The target was an NHL repeat-containing protein from Bdelloidea.

Target sequence: MDDQRFRYVSDTEKHEVRRYRFGEKNGTVVAGGNGKGNRLNQLNFPVYVYVDQDQSVYVSDTNNQRVMKWVKGAKQGIVVAGGQGEGNNLTQLSYPQGVFVDQSSTVYVADGRNHRVMRWCKEVTQGDVIVGGNGVGAEPMQLNCPRSLSFDRYGIIYVVDYQNHRVQRFSIEVTN

Starting nanobody, numbered sequentially along the chain: EVQLVESGGGLVQAGGSLRLSCVASGITLAGRLLAWYRQPPGNERDWVATILHSQKAYADSVKGRFTVSRDNAKNTLYLQMNSLEPEDTATYYCWDNRDSIWGQGTLVTVSS

Predicted starting complex, target first:
């Protein structure tokens, strides 16, 4: 990172995401910051953040059962995953946790209380289950409270399978 | 060649209206996250509006006056600007999030 490096911090209690330059004390609100709620300019208990190359901010808006995206400079977000109430169908999430976005803008979400990882290909309205969703447990096709996600340079997704105390890896095709 | 081309800018009196168009070639806009930005003279580019499917988001300064829309059959993004104010004077750009493509811009000048 050079002088343009930023640190992004989610504040679950203030329902906002702040961006800090190196040495900056107060930071700038880049998502939420308009009180707790489910309006497009609000968040409710935002837990995880991912920032893409265009400085768009993706937020796991956990208590609103959605993942939000703020394009650079925006004062309102757009729902990019979930947002159809809490549940386990393919348009829903249940307390989403970790979020990762690949170079094709595909959104990967650890769908915590549904014990699965969901994928929303770019700009679709419905996700698909790529791991888990076969009951809570420790079998190879099961997860228990997945938390964080990461993506390596070879296109492999790593899932922190939190309550099973393991990291699982998966090969998935990059969607376009 | 992939291009976004804005049009519809010009000189308009305060209180007037303009409709900006952004026509795409080489890509299909349907389903894409799209945005309008504007750059006032001597300033940085500011976000104006975002559209994804039926979801729309607006900067506070334009809310209630501007409407973003799209016509997928014409492969065109629109910005309807009503009740224009001198502060709306800027070069307006459309942006495609999927490929991070910018148009060339269209100048809007609002006179008092």
């Amino acid at each position: 990172m050079d002088d343009q490096r930023f640190r992004y911090v989610s504040d679950t209690e203030k329902h906002e995401v702040r961006r800090y330059r190196f040495g900056e004390k107060n930071g700038t609100v880049v998502a939420g910051g308009n009180g707790k709620g489910n309006r497009l300019n609000q968040l409710n208990f935002p837990v995880y953040v991912y920032v893409d190359q265009d400085q768009s901010v993706y937020v796991s808006d956990t208590n609103n059962q959605r993942v939000m995206k703020w394009v650079k400079g925006a004062k309102q977000g757009i729902v990019v995953a979930g947002g159809q109430g809490e549940g386990n169908n393919l348009t829903q999430l249940s307390y989403p946790q970790g979020v990762f976005v690949d170079q094709s803008s595909t959104v990967y979400v650890a769908d915590g209380r549904n014990h699965r990882v969901m994928r929303w290909c770019k700009e679709v309205t419905q996700g698909d289950v790529i791991v888990g969703g076969n009951g809570v447990g420790a079998e190879p096709m099961q997860l228990n409270c997945p938390r964080s996600l990461s993506f390596d340079r070879y296109g492999i997704i790593y899932v922190v399978d939190y309550q099973n105390h393991r990291v699982q890896r998966f090969s998935i095709e990059v969607t376009n | 060649e992939v291009q976004l081309v804005e049009s519809g800018g010009g000189l308009v009196q305060a209180g007037g209206s303009l409709r900006l168009s952004c026509v795409a070639s080489g890509i299909t806009l349907a389903g894409r996250l799209l945005a309008w930005y504007r750059q006032p003279p001597g300033n940085e580019r500011d976000w104006v509006a975002t559209i994804l499917h039926s979801q729309k988001a607006y900067a506070d300064s334009v809310k209630g006056r501007f409407t973003v829309s799209r016509d997928n059959a014409k492969n065109t993004l629109y910005l309807q600007m009503n009740s224009l104010e001198p502060e709306d004077t800027a070069t307006y750009y459309c942006w495609d999030n999927r490929d991070s493509i910018w148009g060339q811009g269209t100048l809007v000048t609002v006179s008092s």

All structures and binding effects described here were computed, and none was measured.

The first mutant combined H53->K in CDR2 with W95->N in CDR3, and predicted binding was sharply reduced. The binder's H53 had rested against target T125, and W95 had covered target D54 and V71. Asparagine offers far less surface than tryptophan, so lost packing was a plausible cause. However, the mutant could not be placed reliably on the target, and either swap could have been responsible.

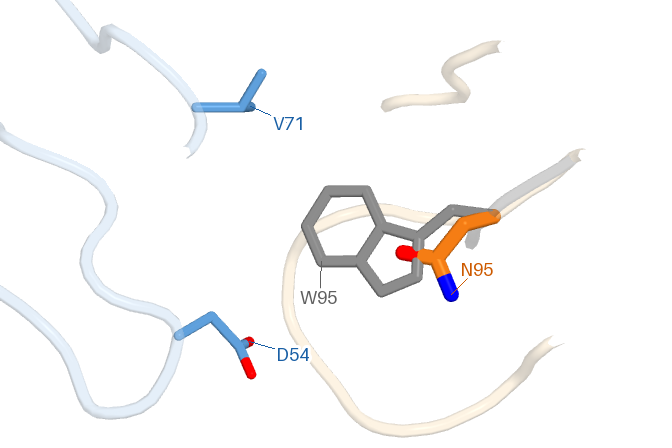
W95->N is overlaid on the parent's pose near target D54 and V71, with the old side chain gray, the new one orange and target residues blue. Throughout, dashed lines are the polar contacts of just the one model drawn; the text follows the consensus of the predictions, so the two can differ.

Pairing G31->F in CDR1 with N97->A in CDR3 also greatly reduced predicted binding. The binder's G31 had only grazed target E123, while N97 had hydrogen-bonded to K69 on a target strand. Alanine cannot make that bond, and phenylalanine added bulk where there had been no side chain. The binding geometry became uncertain, and the two effects could not be separated.

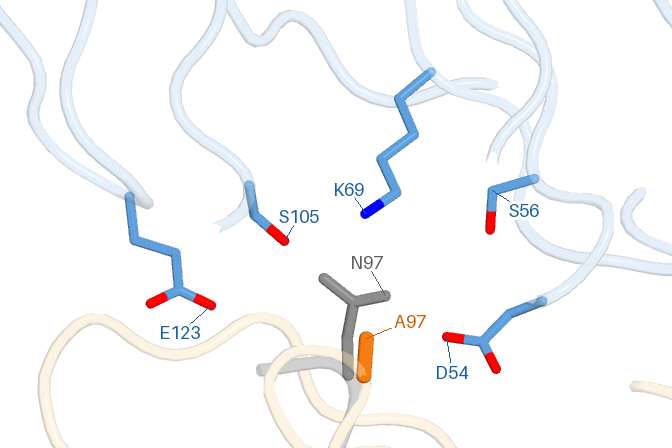
N97->A is overlaid on the parent's pose, with target D54, S56 and K69.

With R98->Y alone, predicted binding was strongly reduced. This CDR3 arginine had formed a salt bridge with target E123 and lain against neighboring K122, despite their shared positive charge. No dependable pose emerged for the tyrosine mutant, but the result suggested that the arginine's charge and flexible reach suited this target loop better than a neutral ring.

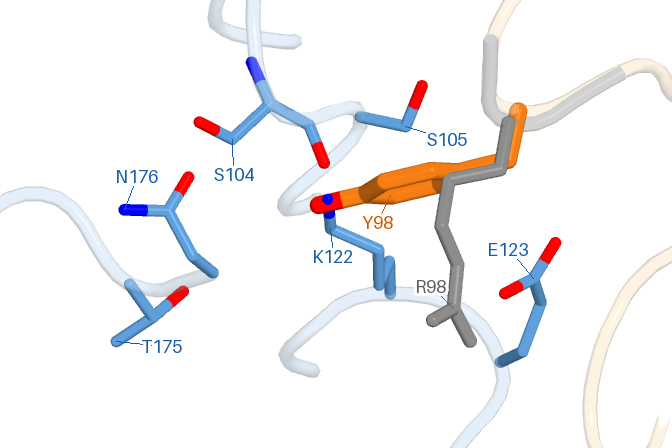
R98->Y is overlaid on the parent's pose beside target K122 and E123.

Next came G31->V with the CDR2 swap Y58->L, which reduced predicted binding. The binder's Y58 had hydrogen-bonded to target Q76 through its backbone, something leucine could in principle also do, and G31 had hardly reached target E123. The old contacts therefore did not explain the loss, and the new ones were too uncertain to read.

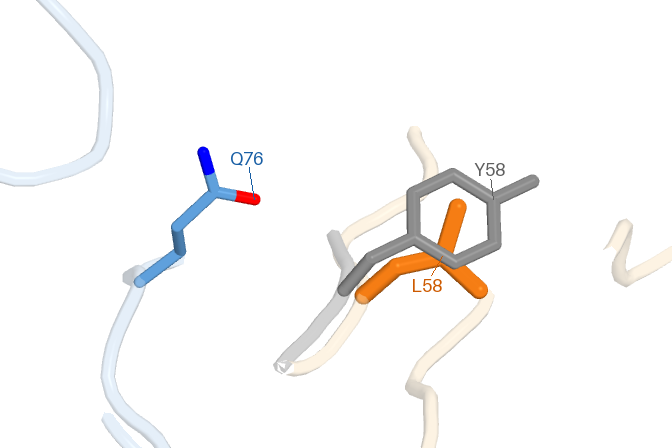
Y58->L is shown with target Q76.

Predicted binding for the N97->H and R98->H mutant was heavily reduced, and its placement was unresolved. The original CDR3 pair had engaged target K69 and E123, respectively. Histidine is mostly uncharged at neutral pH and shorter than arginine, making it a poor substitute in the salt bridge, and its ring may also have fitted badly near K69.

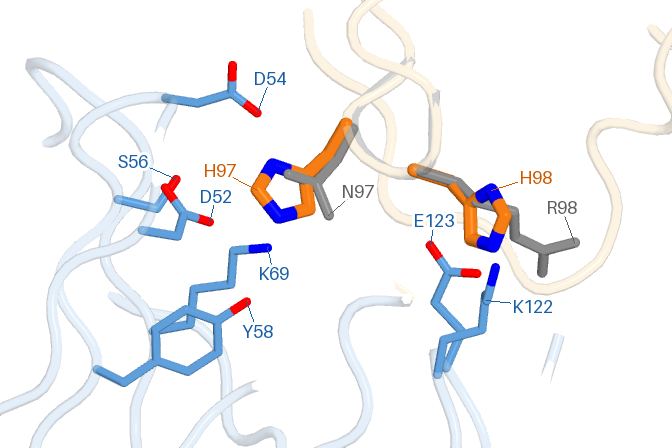
N97->H and R98->H are overlaid on the parent's pose, with target K69, K122 and E123.

The single swap N97->Q reduced predicted binding by a wide margin. Glutamine kept the amide that had hydrogen-bonded to target K69 but carried it one carbon farther out. No trustworthy new contacts were available, but such a loss from a conservative swap suggested that side-chain length mattered here.

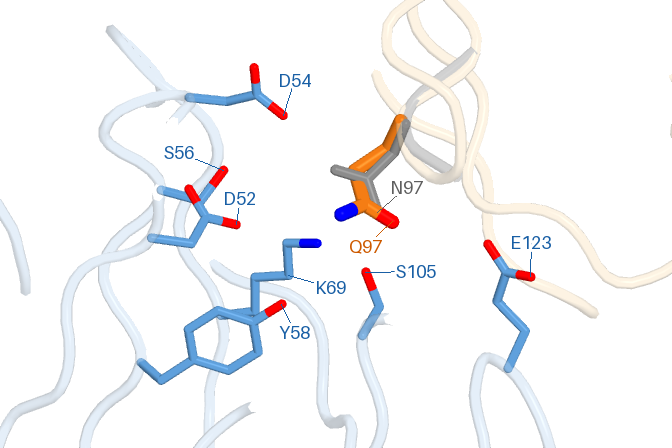
N97->Q is overlaid on the parent's pose near target D52, D54 and K69.

When R32->Y in CDR1 was combined with R98->P, predicted binding was severely reduced and the pose was left in doubt. The binder's R32 had made no consistent contact with the target. Proline at 98 removed the charge that had paired with target E123 and constrained the CDR3 backbone, making it the likelier culprit, though the swaps were not isolated.

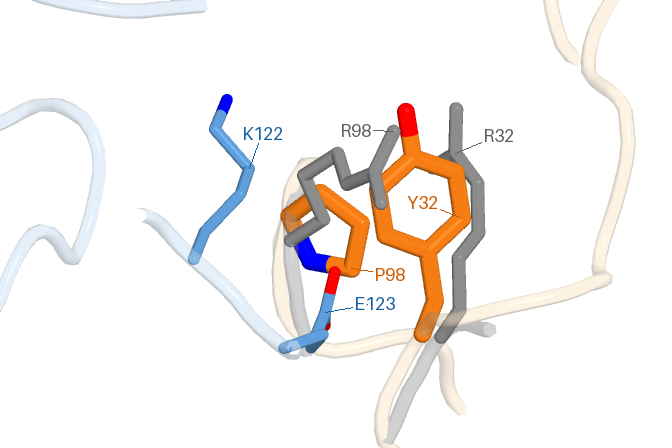
R98->P and R32->Y are overlaid on the parent's pose, with target K122 and E123.

A mutant carrying A57->P in CDR2 and R98->L showed reduced predicted binding, again without a reliable pose. The binder's A57 had sat against target Q76, and proline could have distorted that stretch of backbone. Leucine might have mimicked the arginine's hydrocarbon stem against target K122, but it could not pair with E123. The starting nanobody was still the parent sequence.

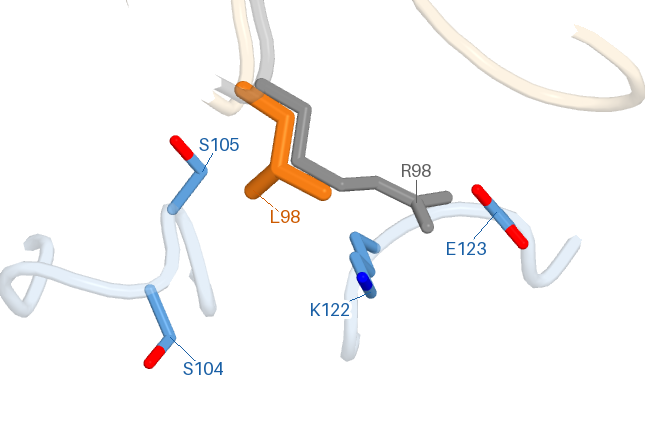
R98->L is shown beside target K122 and E123.

With G31->K and N97->D together, predicted binding was greatly improved. The binder's D97 turned the hydrogen bond with target K69 into a salt bridge, while keeping nearly the size and shape of asparagine. It also sat close to the negative charges of target D52 and D54, a cost that was apparently tolerable. The binder's K31 now leaned against target E123, without forming a salt bridge, and H53 gained contact with E123 too. Either swap or both could have produced the gain. This mutant became the parent sequence.

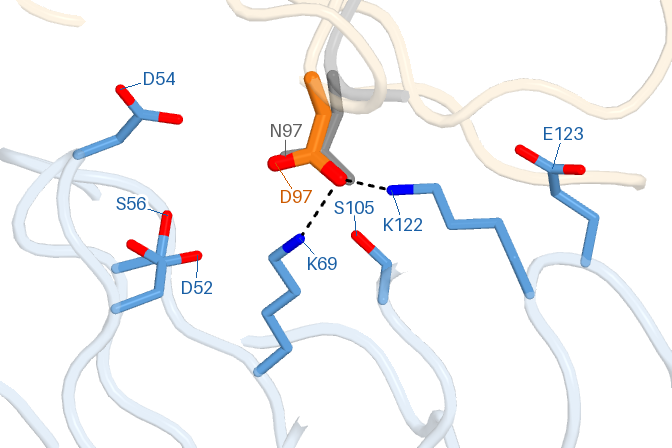
N97->D is shown with target K69, D52 and D54.

Against that parent, A57->Q with D97->S substantially reduced predicted binding. The binder's Q57 kept contact with target Q76, reached I78 and hydrogen-bonded to the backbone of G77, while framework W47 picked up target V71. However, the binder's Y58 lost its backbone bond to Q76, and S97 offered target K69 only a hydrogen bond in place of the salt bridge. Those losses seemed to outweigh both the new contacts and the relief from nearby negative charges.

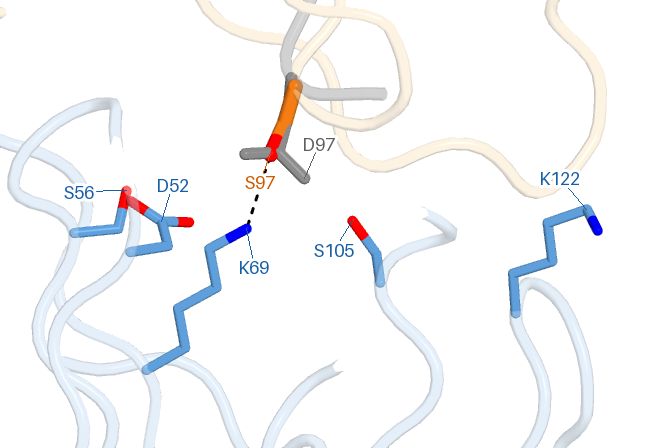
D97->S is shown with target K69, D52 and S56.

Y58->T left predicted binding essentially unchanged. Threonine preserved the bond from the binder's backbone to target Q76, suggesting that the aromatic ring contributed little. The parent sequence kept its tyrosine.

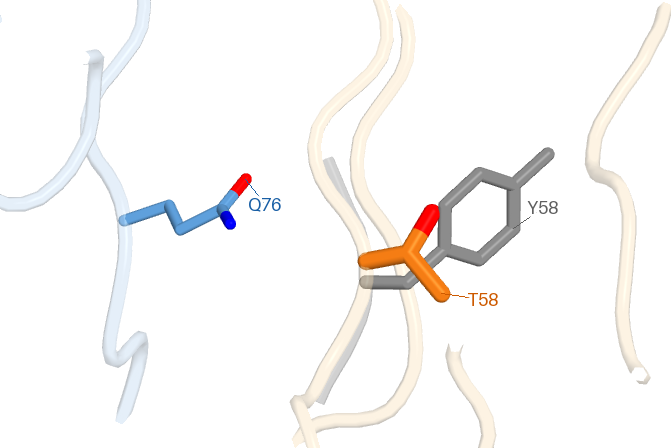
Y58->T is shown with target Q76.

After W95->D, predicted binding was drastically reduced, and the complex had no well-defined arrangement. The broad ring that had covered target D54 and V71 gave way to a small, negatively charged group. Aspartate would be expected to repel D54 and offer little to the hydrophobic V71. Together with the earlier asparagine mutant, this pointed to a need for a large, mostly nonpolar side chain.

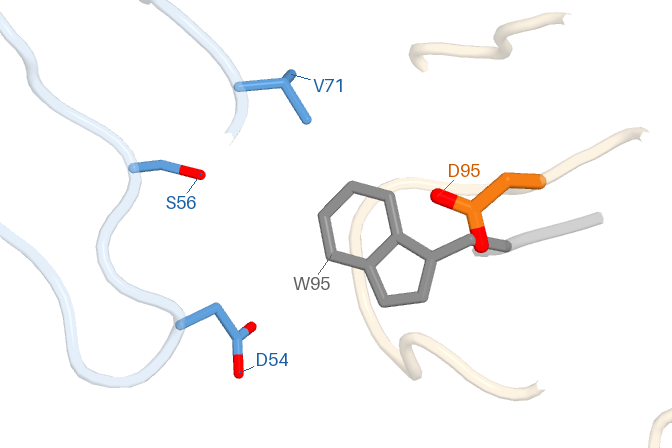
W95->D is shown with target D54, S56 and V71.

D97->P gave greatly reduced predicted binding as well. Proline could neither salt-bridge nor hydrogen-bond to target K69 through its side chain, and it may have bent CDR3 away from a useful shape. The pose was too uncertain to tell these explanations apart.

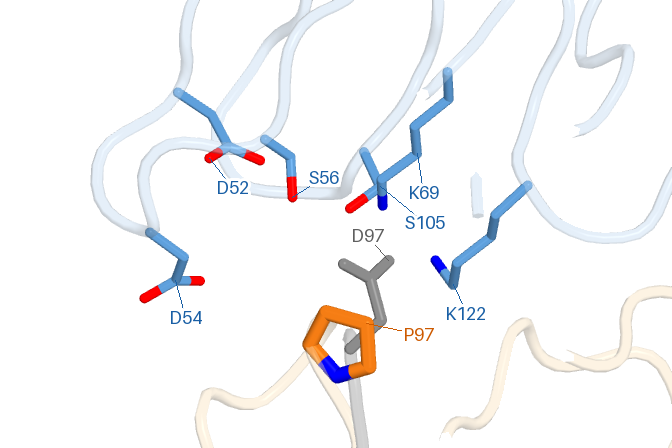
D97->P is shown with target K69, D52 and D54.

For the CDR2 pair K56->Y and Y58->R, predicted binding was about the same as the parent's. Tyrosine at binder position 56 only brushed target L40 and I78, as lysine had, and R58 kept the backbone bond to target Q76. Neither side chain appeared to do much at the interface, and neither swap was kept.

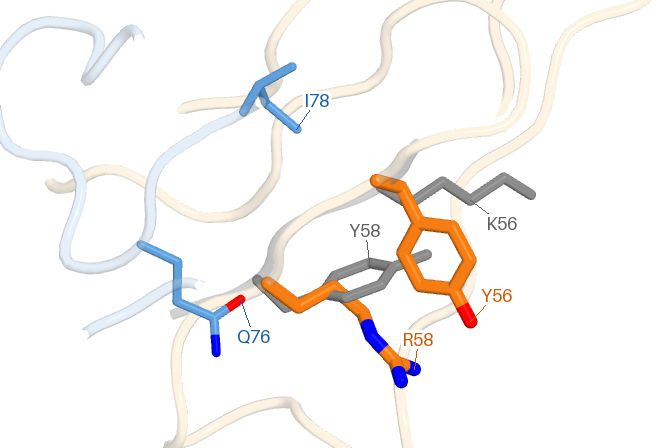
K56->Y and Y58->R are shown with target Q76 and I78.

The CDR2 swap L52->Y improved predicted binding. Leucine had contacted only target I78. Tyrosine kept that contact, extended to V80 on the same strand and to E123 in the nearby loop, and hydrogen-bonded to the E123 backbone. Its ring appeared to suit the hydrophobic strand residues, while its hydroxyl supplied a polar tip that leucine lacked. This mutant became the parent sequence.

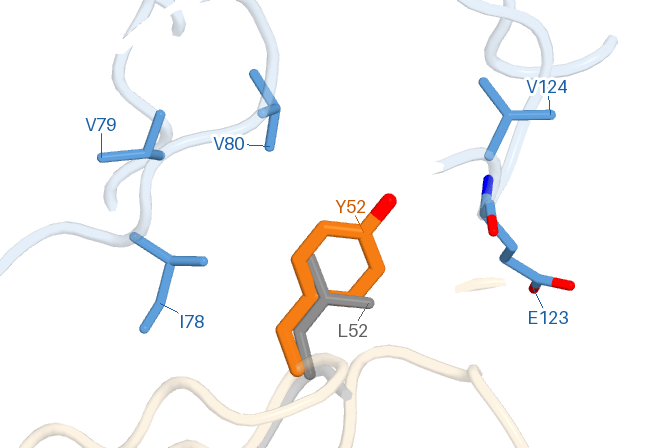
L52->Y is shown with target I78, V80 and E123.

With S100->Y in CDR3, predicted binding was sharply reduced. Serine had hydrogen-bonded to target D54, whereas tyrosine merely lay against it. The binder's W95 also lost contact with D54, and D97 was no longer close to target D52 or D54. The bulky ring seemed to have pushed CDR3 and this acidic patch apart, and any easing of repulsion did not compensate.

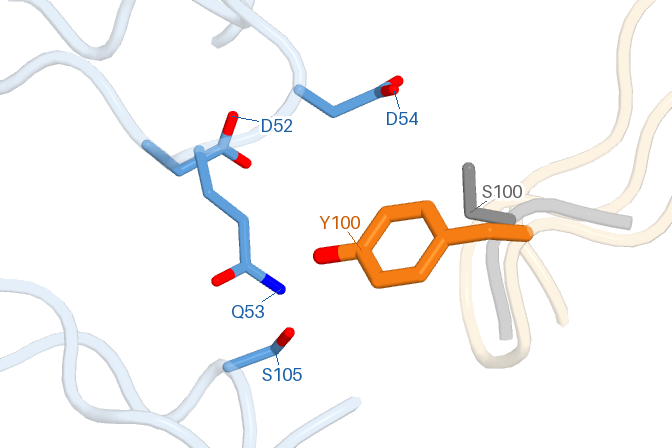
S100->Y is shown with target D52, Q53 and D54.

The best design overall carried G31->K, L52->Y and N97->D. Its predicted binding was greatly improved over the starting nanobody's, and its interface was modelled with confidence.

Final sequence: EVQLVESGGGLVQAGGSLRLSCVASGITLAKRLLAWYRQPPGNERDWVATIYHSQKAYADSVKGRFTVSRDNAKNTLYLQMNSLEPEDTATYYCWDDRDSIWGQGTLVTVSS

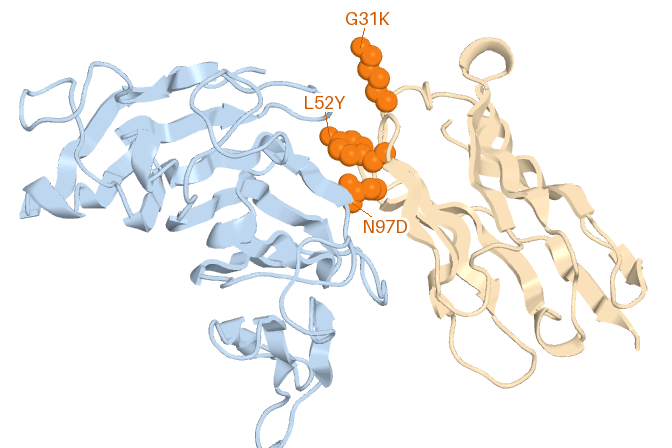
The whole final complex is shown with the target pale blue, the binder pale orange and the side chains that differ from the start as orange spheres.

For this target, the predictions favored a precise set of side chains in the binder's CDR3: a large aromatic at 95 over target D54 and V71, a short acid at 97 facing K69, arginine at 98 pairing with E123, and a small hydrogen-bond donor at 100 for D54. The preference for aspartate at 97 came with a caveat, since it arrived together with lysine at 31, beside target E123.

In CDR2, they favored tyrosine at 52, linking target I78 and V80 to the E123 loop. Binder positions 56 and 58 accepted quite different side chains, although leucine at 58 appeared in a mutant with reduced predicted binding. The rest of the modelled interface came from binder L33 against target K69 and V71, framework Y37 and W47 along the K72 to Q76 loop, T50 and Q55 on the I78 strand, H53 at E123 and T125, and A57 at Q76. None of these was swapped on its own, so their individual importance remained open.

The predictions argued against small polar residues at binder position 95, longer or uncharged replacements for aspartate at 97, loss of the positive charge at 98, and bulk at 100. Every mutant that introduced a proline at the interface also had reduced predicted binding.